Interviewer: The target is Peptidase M23 from Actinomycetes.

Target sequence: MPRADQVLTAQEGIKLANACTTKKSDPSWHWMGNYGSVYDVVNVANSRGVGVGGLVTIPNASGGGLIPTFMYY

Starting minibinder sequence: DNLSLSPEELLDFIPLGKWANKHVKKKDPKEAKKISKEFRKLRKLIESGKVKSDKDILKVIDKLLKLASKIKKVMKDDAQVVKFIEVIEEILNQ

Folding the sequences together gives this model.
Amino acid sequence: MPRADQVLTAQEGIKLANACTTKKSDPSWHWMGNYGSVYDVVNVANSRGVGVGGLVTIPNASGGGLIPTFMYY
Amino acid sequence: DNLSLSPEELLDFIPLGKWANKHVKKKDPKEAKKISKEFRKLRKLIESGKVKSDKDILKVIDKLLKLASKIKKVMKDDAQVVKFIEVIEEILNQ
């Protein structure tokens, strides 16, 4: 699980999402860290097939701010 | 059938809660200050190394859920903040 203040690139997020091998439960919410753009978040979500309903973010105060992200997979 | 969260994992929920509390500050700065103080107390408790037993971990989870509820009460008309907090609550209740 990334640190709460950890910033990931799209590549790092994709690696994180594909490393999860939880067999025992159906999809669950995962903390995915912080991203610098919505484009990075979308790339990570698409790499694991996470749809809009499985994506929760909270906006930062600035346009250059970080995007804290949960994904359901 | 997730096992209990470790103290280190619980510690990571504090900055996430404080992130959501920045939105509380815009609506109710006085309540945001109280919530921030409680997060600081909880961080110190976890960092002290005193949170070791399952009972201690469950107490910390309960405190985090109470703070999440306070945030949602202030932010009830902001669906995005409420959803963010609800996800945190779901993870804590696993």
């Amino acid at each position: 699980m990334p640190r709460a203040d950890q910033v990931l690139t799209a590549q790092e997020g994709i690696k994180l999402a594909n490393a999860c091998t939880t067999k025992k439960s159906d999809p669950s919410w995962h903390w995915m860290g912080n991203y610098g753009s919505v484009y990075d978040v979308v790339n990570v979500a698409n790499s694991r097939g996470v749809g809009v309903g499985g994506l929760v973010t909270i906006p930062n105060a600035s346009g250059g701010g970080l995007i804290p992200t949960f994904m359901y997979y | 059938d997730n096992l209990s969260l470790s103290p280190e994992e619980l510690l990571d929920f504090i900055p996430l809660g404080k992130w959501a509390n920045k939105h509380v500050k815009k609506k109710d700065p006085k309540e945001a200050k109280k919530i921030s103080k409680e997060f600081r107390k909880l961080r110190k408790l976890i960092e002290s190394g005193k949170v070791k037993s399952d009972k201690d971990i469950l107490k910390v989870i309960d405190k985090l859920l109470k703070l999440a509820s306070k945030i949602k009460k202030v932010m009830k008309d902001d669906a995005q903040v409420v959803k963010f907090i609800e996800v945190i609550e779901e993870i804590l209740n696993q």

Designer: All structures and binding effects here are computed predictions, not experimental measurements.

Interviewer: What does p.Phe84Glu do in the binder's helix 4?

Designer: It is predicted to weaken binding. An aromatic ring gives way to a negative charge, but neither version has a reliable placement on the target, so contacts cannot explain the result. The starting design remains the incumbent.

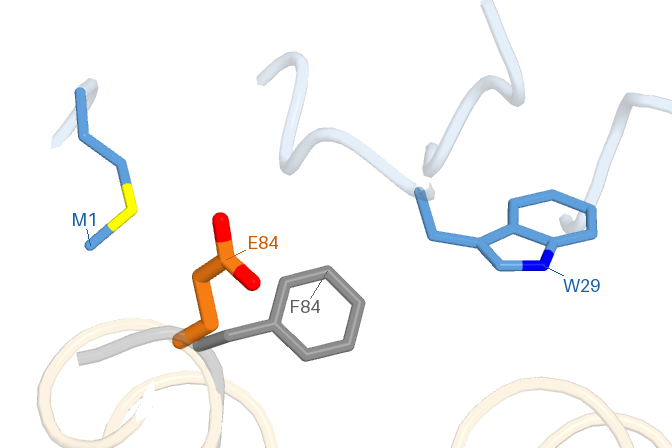
Binder edit p.Phe84Glu near target Met1 and Trp29, with the old binder overlaid on the new pose, the old side chain gray, the new orange and target residues blue. Only one of the repeated predictions is pictured each time, with dashes for its possible hydrogen bonds; the discussion ignores those that don't recur across predictions.

Interviewer: And p.Ile88Gln, one turn along?

Designer: This candidate is less likely to bind, by the model. Losing a hydrophobic side chain may matter, though both poses are uncertain.

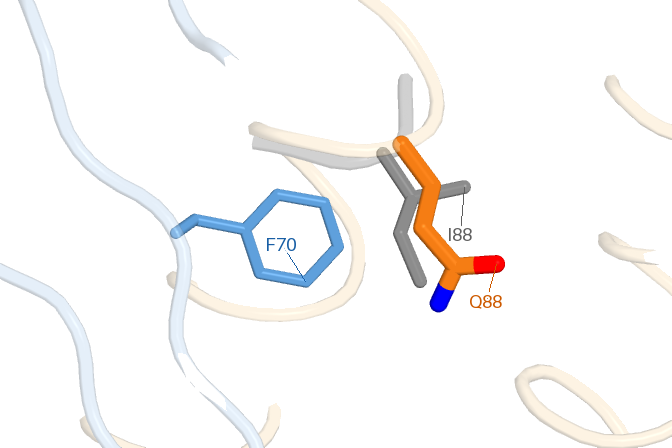
Binder edit p.Ile88Gln with target Phe70.

Interviewer: What about p.Leu16Gly in helix 1?

Designer: Predicted binding weakens. Glycine removes the side chain and tends to loosen helices, but there are no dependable contacts to show whether either matters.

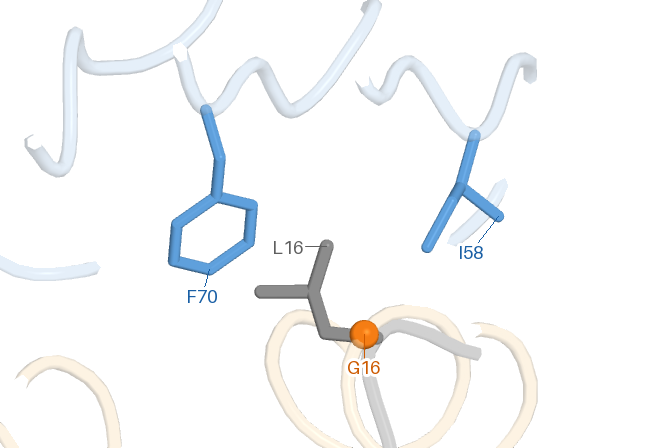
Binder edit p.Leu16Gly near target Ile58 and Phe70, with the old binder overlaid on the new pose.

Interviewer: How does p.Gln80Phe fare in helix 4?

Designer: The model makes it less likely to bind. Trading an amide for a bulky ring leaves the placement unresolved and the cause unclear.

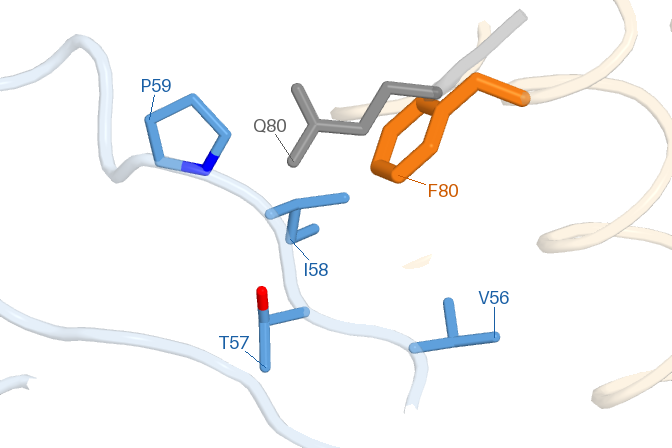
Binder edit p.Gln80Phe with target Val56, Thr57, Ile58 and Pro59.

Interviewer: And p.Phe13Leu in helix 1?

Designer: Predicted binding is essentially unchanged. The smaller, still hydrophobic leucine only grazes target Met1, and the incumbent, with its uncertain pose, stays.

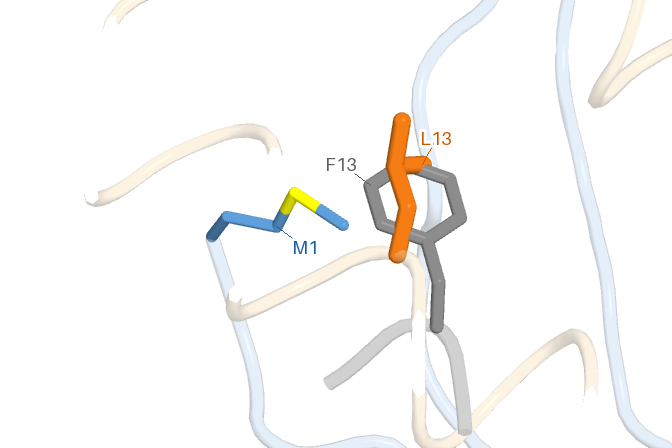
Binder edit p.Phe13Leu with target Met1.

Interviewer: What comes of p.Ile91Glu in helix 4?

Designer: It is expected to weaken binding. A charge may suit this position less than a hydrocarbon does, but neither pose is firm enough to say.

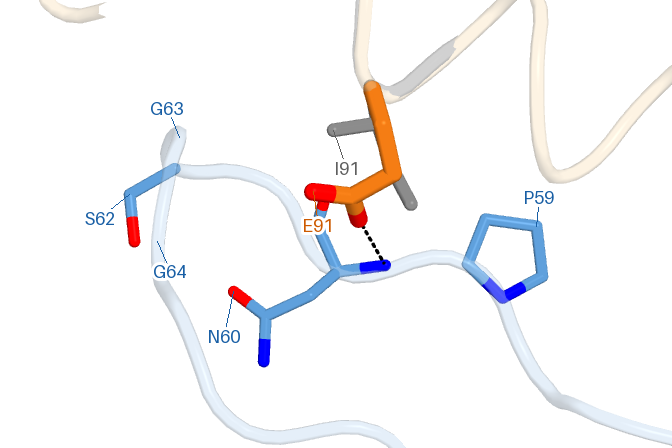
Binder edit p.Ile91Glu near target Pro59, Asn60 and Ser62, with the old binder overlaid on the new pose.

Interviewer: And p.Val87Trp, on the same helix?

Designer: Binding becomes less likely, by the model. Tryptophan is far larger than valine, although no trustworthy pose shows a clash.

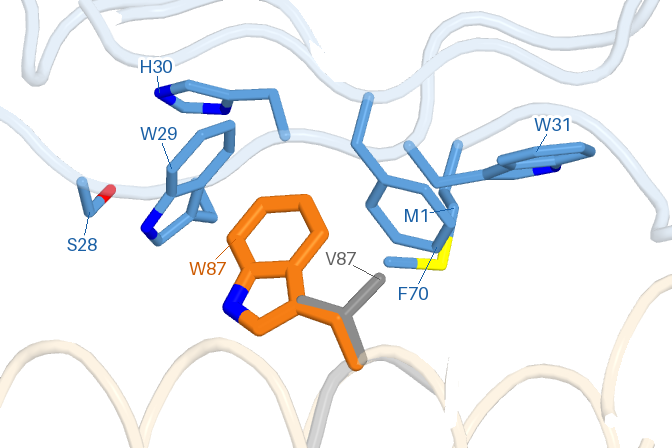
Binder edit p.Val87Trp near target Trp29, Trp31 and Phe70, with the old binder overlaid on the new pose.

Interviewer: What does p.Gln80Arg do?

Designer: The model finds it about as likely to bind as the incumbent. The long arginine rests against target Pro59, whereas glutamine has no settled placement, but the edit is not kept.

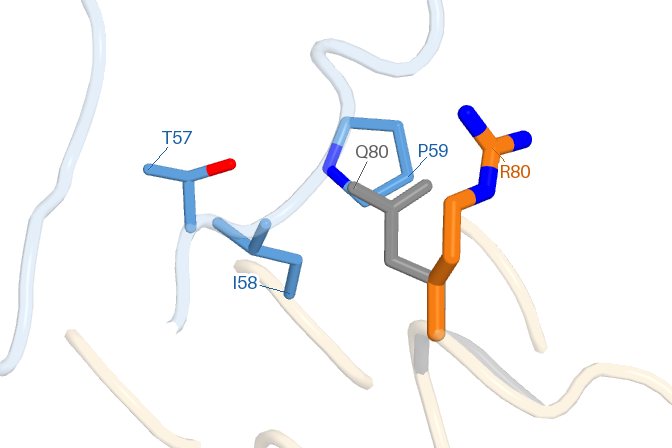
Binder edit p.Gln80Arg with target Thr57, Ile58 and Pro59.

Interviewer: How about p.Val87Met?

Designer: It is predicted to weaken binding, and the pose stays uncertain. Both methionine and tryptophan are larger than valine, so this position may prefer a compact side chain.

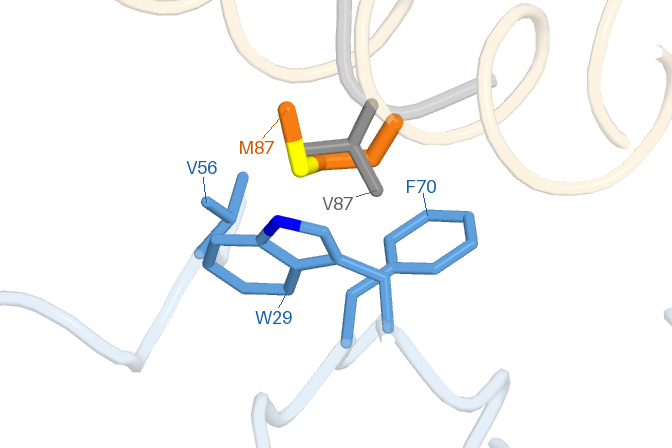
Binder edit p.Val87Met with target Trp29, Val56 and Phe70.

Interviewer: And p.Leu16Asp, back in helix 1?

Designer: This candidate is less likely to bind, by the model. No reliable contacts emerge, but aspartate, like glycine, sacrifices hydrophobic bulk and favors helices less than leucine does.

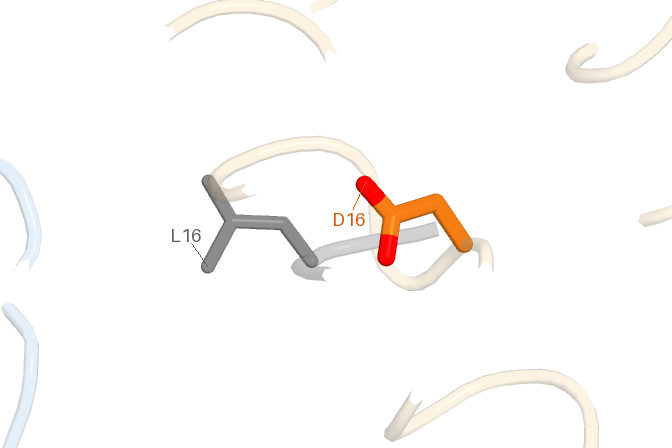
Binder edit p.Leu16Asp, with the old binder overlaid on the new pose and no target residue close enough to draw.

Interviewer: What happens with p.Phe84Tyr in helix 4?

Designer: It is predicted to strengthen binding, and this candidate becomes the incumbent. The previously uncertain pose is now defined, with binder Tyr84 against target Val56, Ile58 and Phe70. That hydrophobic patch plausibly suits a ring better than glutamate. The contacts do not explain the advantage over phenylalanine, since the added hydroxyl shows no hydrogen bond to the target.

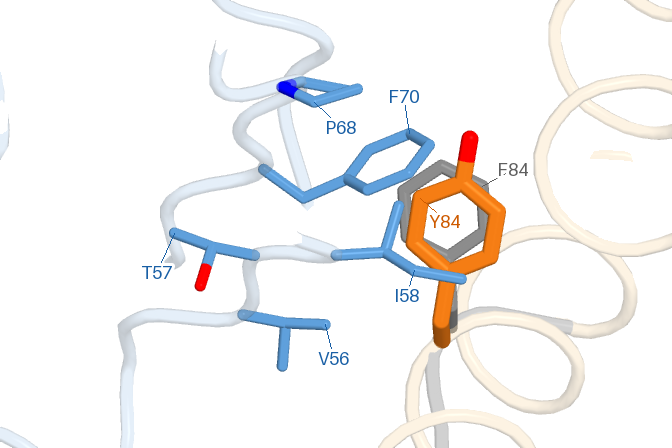
Binder edit p.Phe84Tyr with target Val56, Thr57, Ile58, Pro68 and Phe70.

Interviewer: With that in place, what does p.Leu16Glu do?

Designer: Predicted binding weakens sharply. The incumbent's Leu16 nestles against target Ala4 and Trp31, and with glutamate the binder loses its reliable placement. All three replacements here remove hydrophobic surface, which suggests this spot needs nonpolar packing.

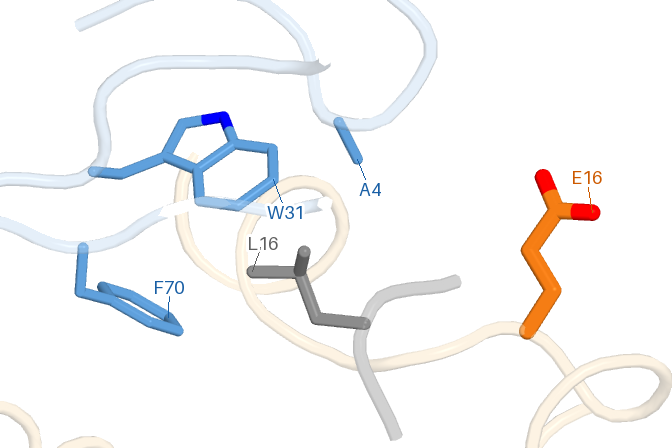
Binder edit p.Leu16Glu near target Ala4, Trp31 and Phe70, with the candidate overlaid on the earlier design's pose.

Interviewer: And p.His23Tyr, further along helix 1?

Designer: The candidate is more likely to bind, by the model, and takes over as incumbent. Tyrosine keeps histidine's contact with target Ile58 and adds a hydrogen bond to the backbone of target Pro59, perhaps through its longer reach into that loop. This apparently outweighs losses elsewhere: binder Trp19 leaves target Asn34, and binder Tyr84 leaves target Val56.

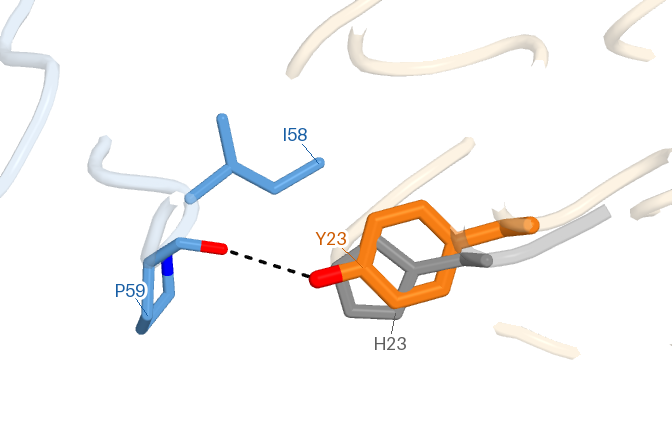
Binder edit p.His23Tyr with target Ile58 and Pro59.

Interviewer: What about p.Asp12Val in helix 1?

Designer: It is predicted to weaken binding. Binder Asp12 touches target Arg3 and Ala4, forming a salt bridge with the arginine and a hydrogen bond to the alanine's backbone. Valine lies against target Ala4 and Trp31 but can make neither polar link. Binder Gln80 also loses its hydrogen bond to the backbone of target Thr57. The new packing seems a poor exchange.

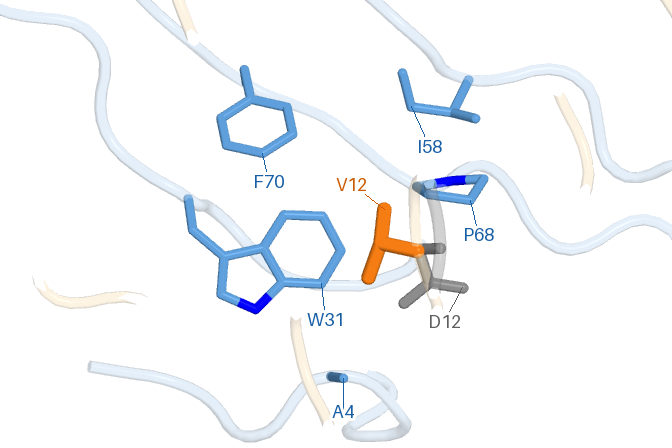
Binder edit p.Asp12Val near target Ala4, Trp31 and Phe70, with the old binder overlaid on the new pose.

Interviewer: How does p.Pro15Glu fare, in the same helix?

Designer: Predicted binding strengthens, so the edit joins both tyrosines in the incumbent. Either residue touches target Ala4, and the gains lie elsewhere: binder Glu8 now meets target Arg3 in a salt bridge, and binder Asp12 reaches target Met1. Removing proline may let the helix sit better against the target's N-terminal loop.

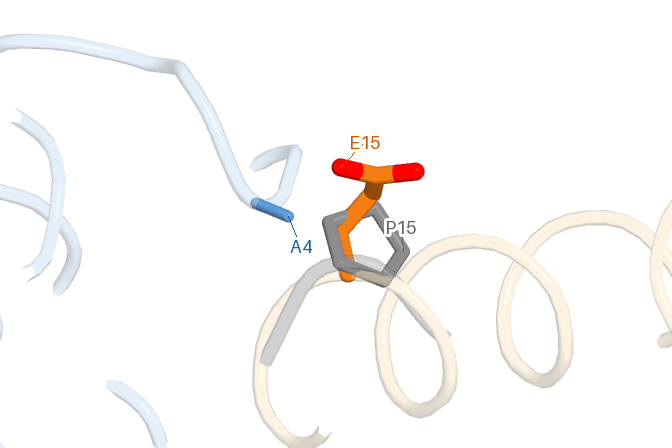
Binder edit p.Pro15Glu with target Ala4.

Interviewer: And p.Glu9Asp, early in helix 1?

Designer: By the model, binding is less likely. The shorter acid keeps the contact with target Met1 and gains a salt bridge to target Arg3, but binder Leu16 loses touch with target Ala4. The extra charge pair may come at the expense of packing, and the edit is dropped.

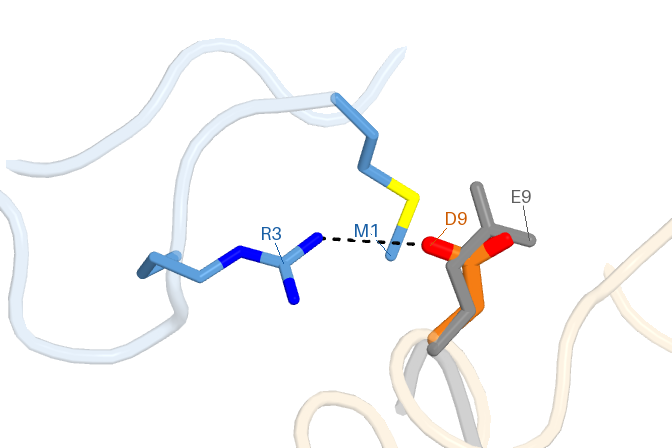
Binder edit p.Glu9Asp with target Met1 and Arg3.

Interviewer: What does p.Asp12Val do now that the binder carries Glu15?

Designer: It is predicted to weaken binding greatly. Valine touches target Met1, Ala4 and Trp31 but again forfeits aspartate's salt bridge and backbone hydrogen bond. Although binder Gln80 gains contact with target Pro59, binder Glu8 separates from target Arg3. Losing both acidic partners of that arginine may explain the larger cost.

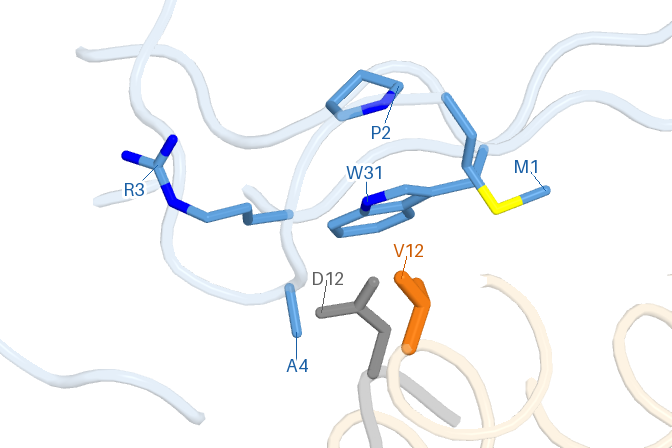
Binder edit p.Asp12Val with target Met1, Pro2, Arg3, Ala4 and Trp31.

Interviewer: And p.Asp12Ala?

Designer: This candidate is far less likely to bind, by the model, and has no dependable pose. Alanine is small and favors helices, so the problem it shares with valine is probably the missing carboxylate.

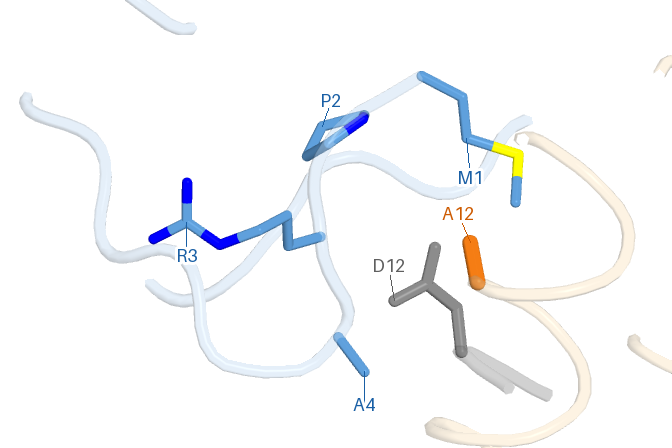
Binder edit p.Asp12Ala with target Met1, Pro2, Arg3 and Ala4.

Interviewer: Which design comes out best overall?

Designer: The one carrying p.Pro15Glu, p.His23Tyr and p.Phe84Tyr. By the model, it is far more likely to bind than the start, and its interface is predicted with confidence.

Final sequence: DNLSLSPEELLDFIELGKWANKYVKKKDPKEAKKISKEFRKLRKLIESGKVKSDKDILKVIDKLLKLASKIKKVMKDDAQVVKYIEVIEEILNQ

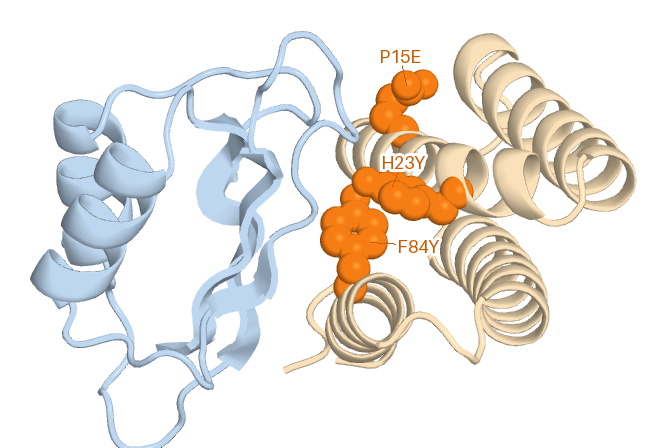
The whole final complex, with the target pale blue, the binder pale orange and the side chains changed by p.Pro15Glu, p.His23Tyr and p.Phe84Tyr as orange spheres.

Interviewer: What does this target want from a binder?

Designer: The predictions favor acids facing its N-terminal loop and hydrophobic side chains over its strands. On binder helix 1, that means Glu8 and Asp12 pairing with target Arg3, and Leu16 covering target Ala4, Trp31 and Phe70. Glutamate is preferred to proline at binder position 15, and tyrosine at 23 reaches the backbone of target Pro59. Binder Trp19 also packs broadly, including against target Trp31 and Pro68, though no edit tests it.

On helix 4, they favor binder Tyr84 against target Ile58 and Phe70, with the binder's compact Val87 and nonpolar Ile88 and Ile91 over the patch formed by target Trp29, Val56 and Phe70.

They argue against acids at binder positions 16, 84 and 91, glycine at 16, glutamine at 88, extra bulk at 87, phenylalanine at 80, shortening the acid at 9, and removing the carboxylate at 12.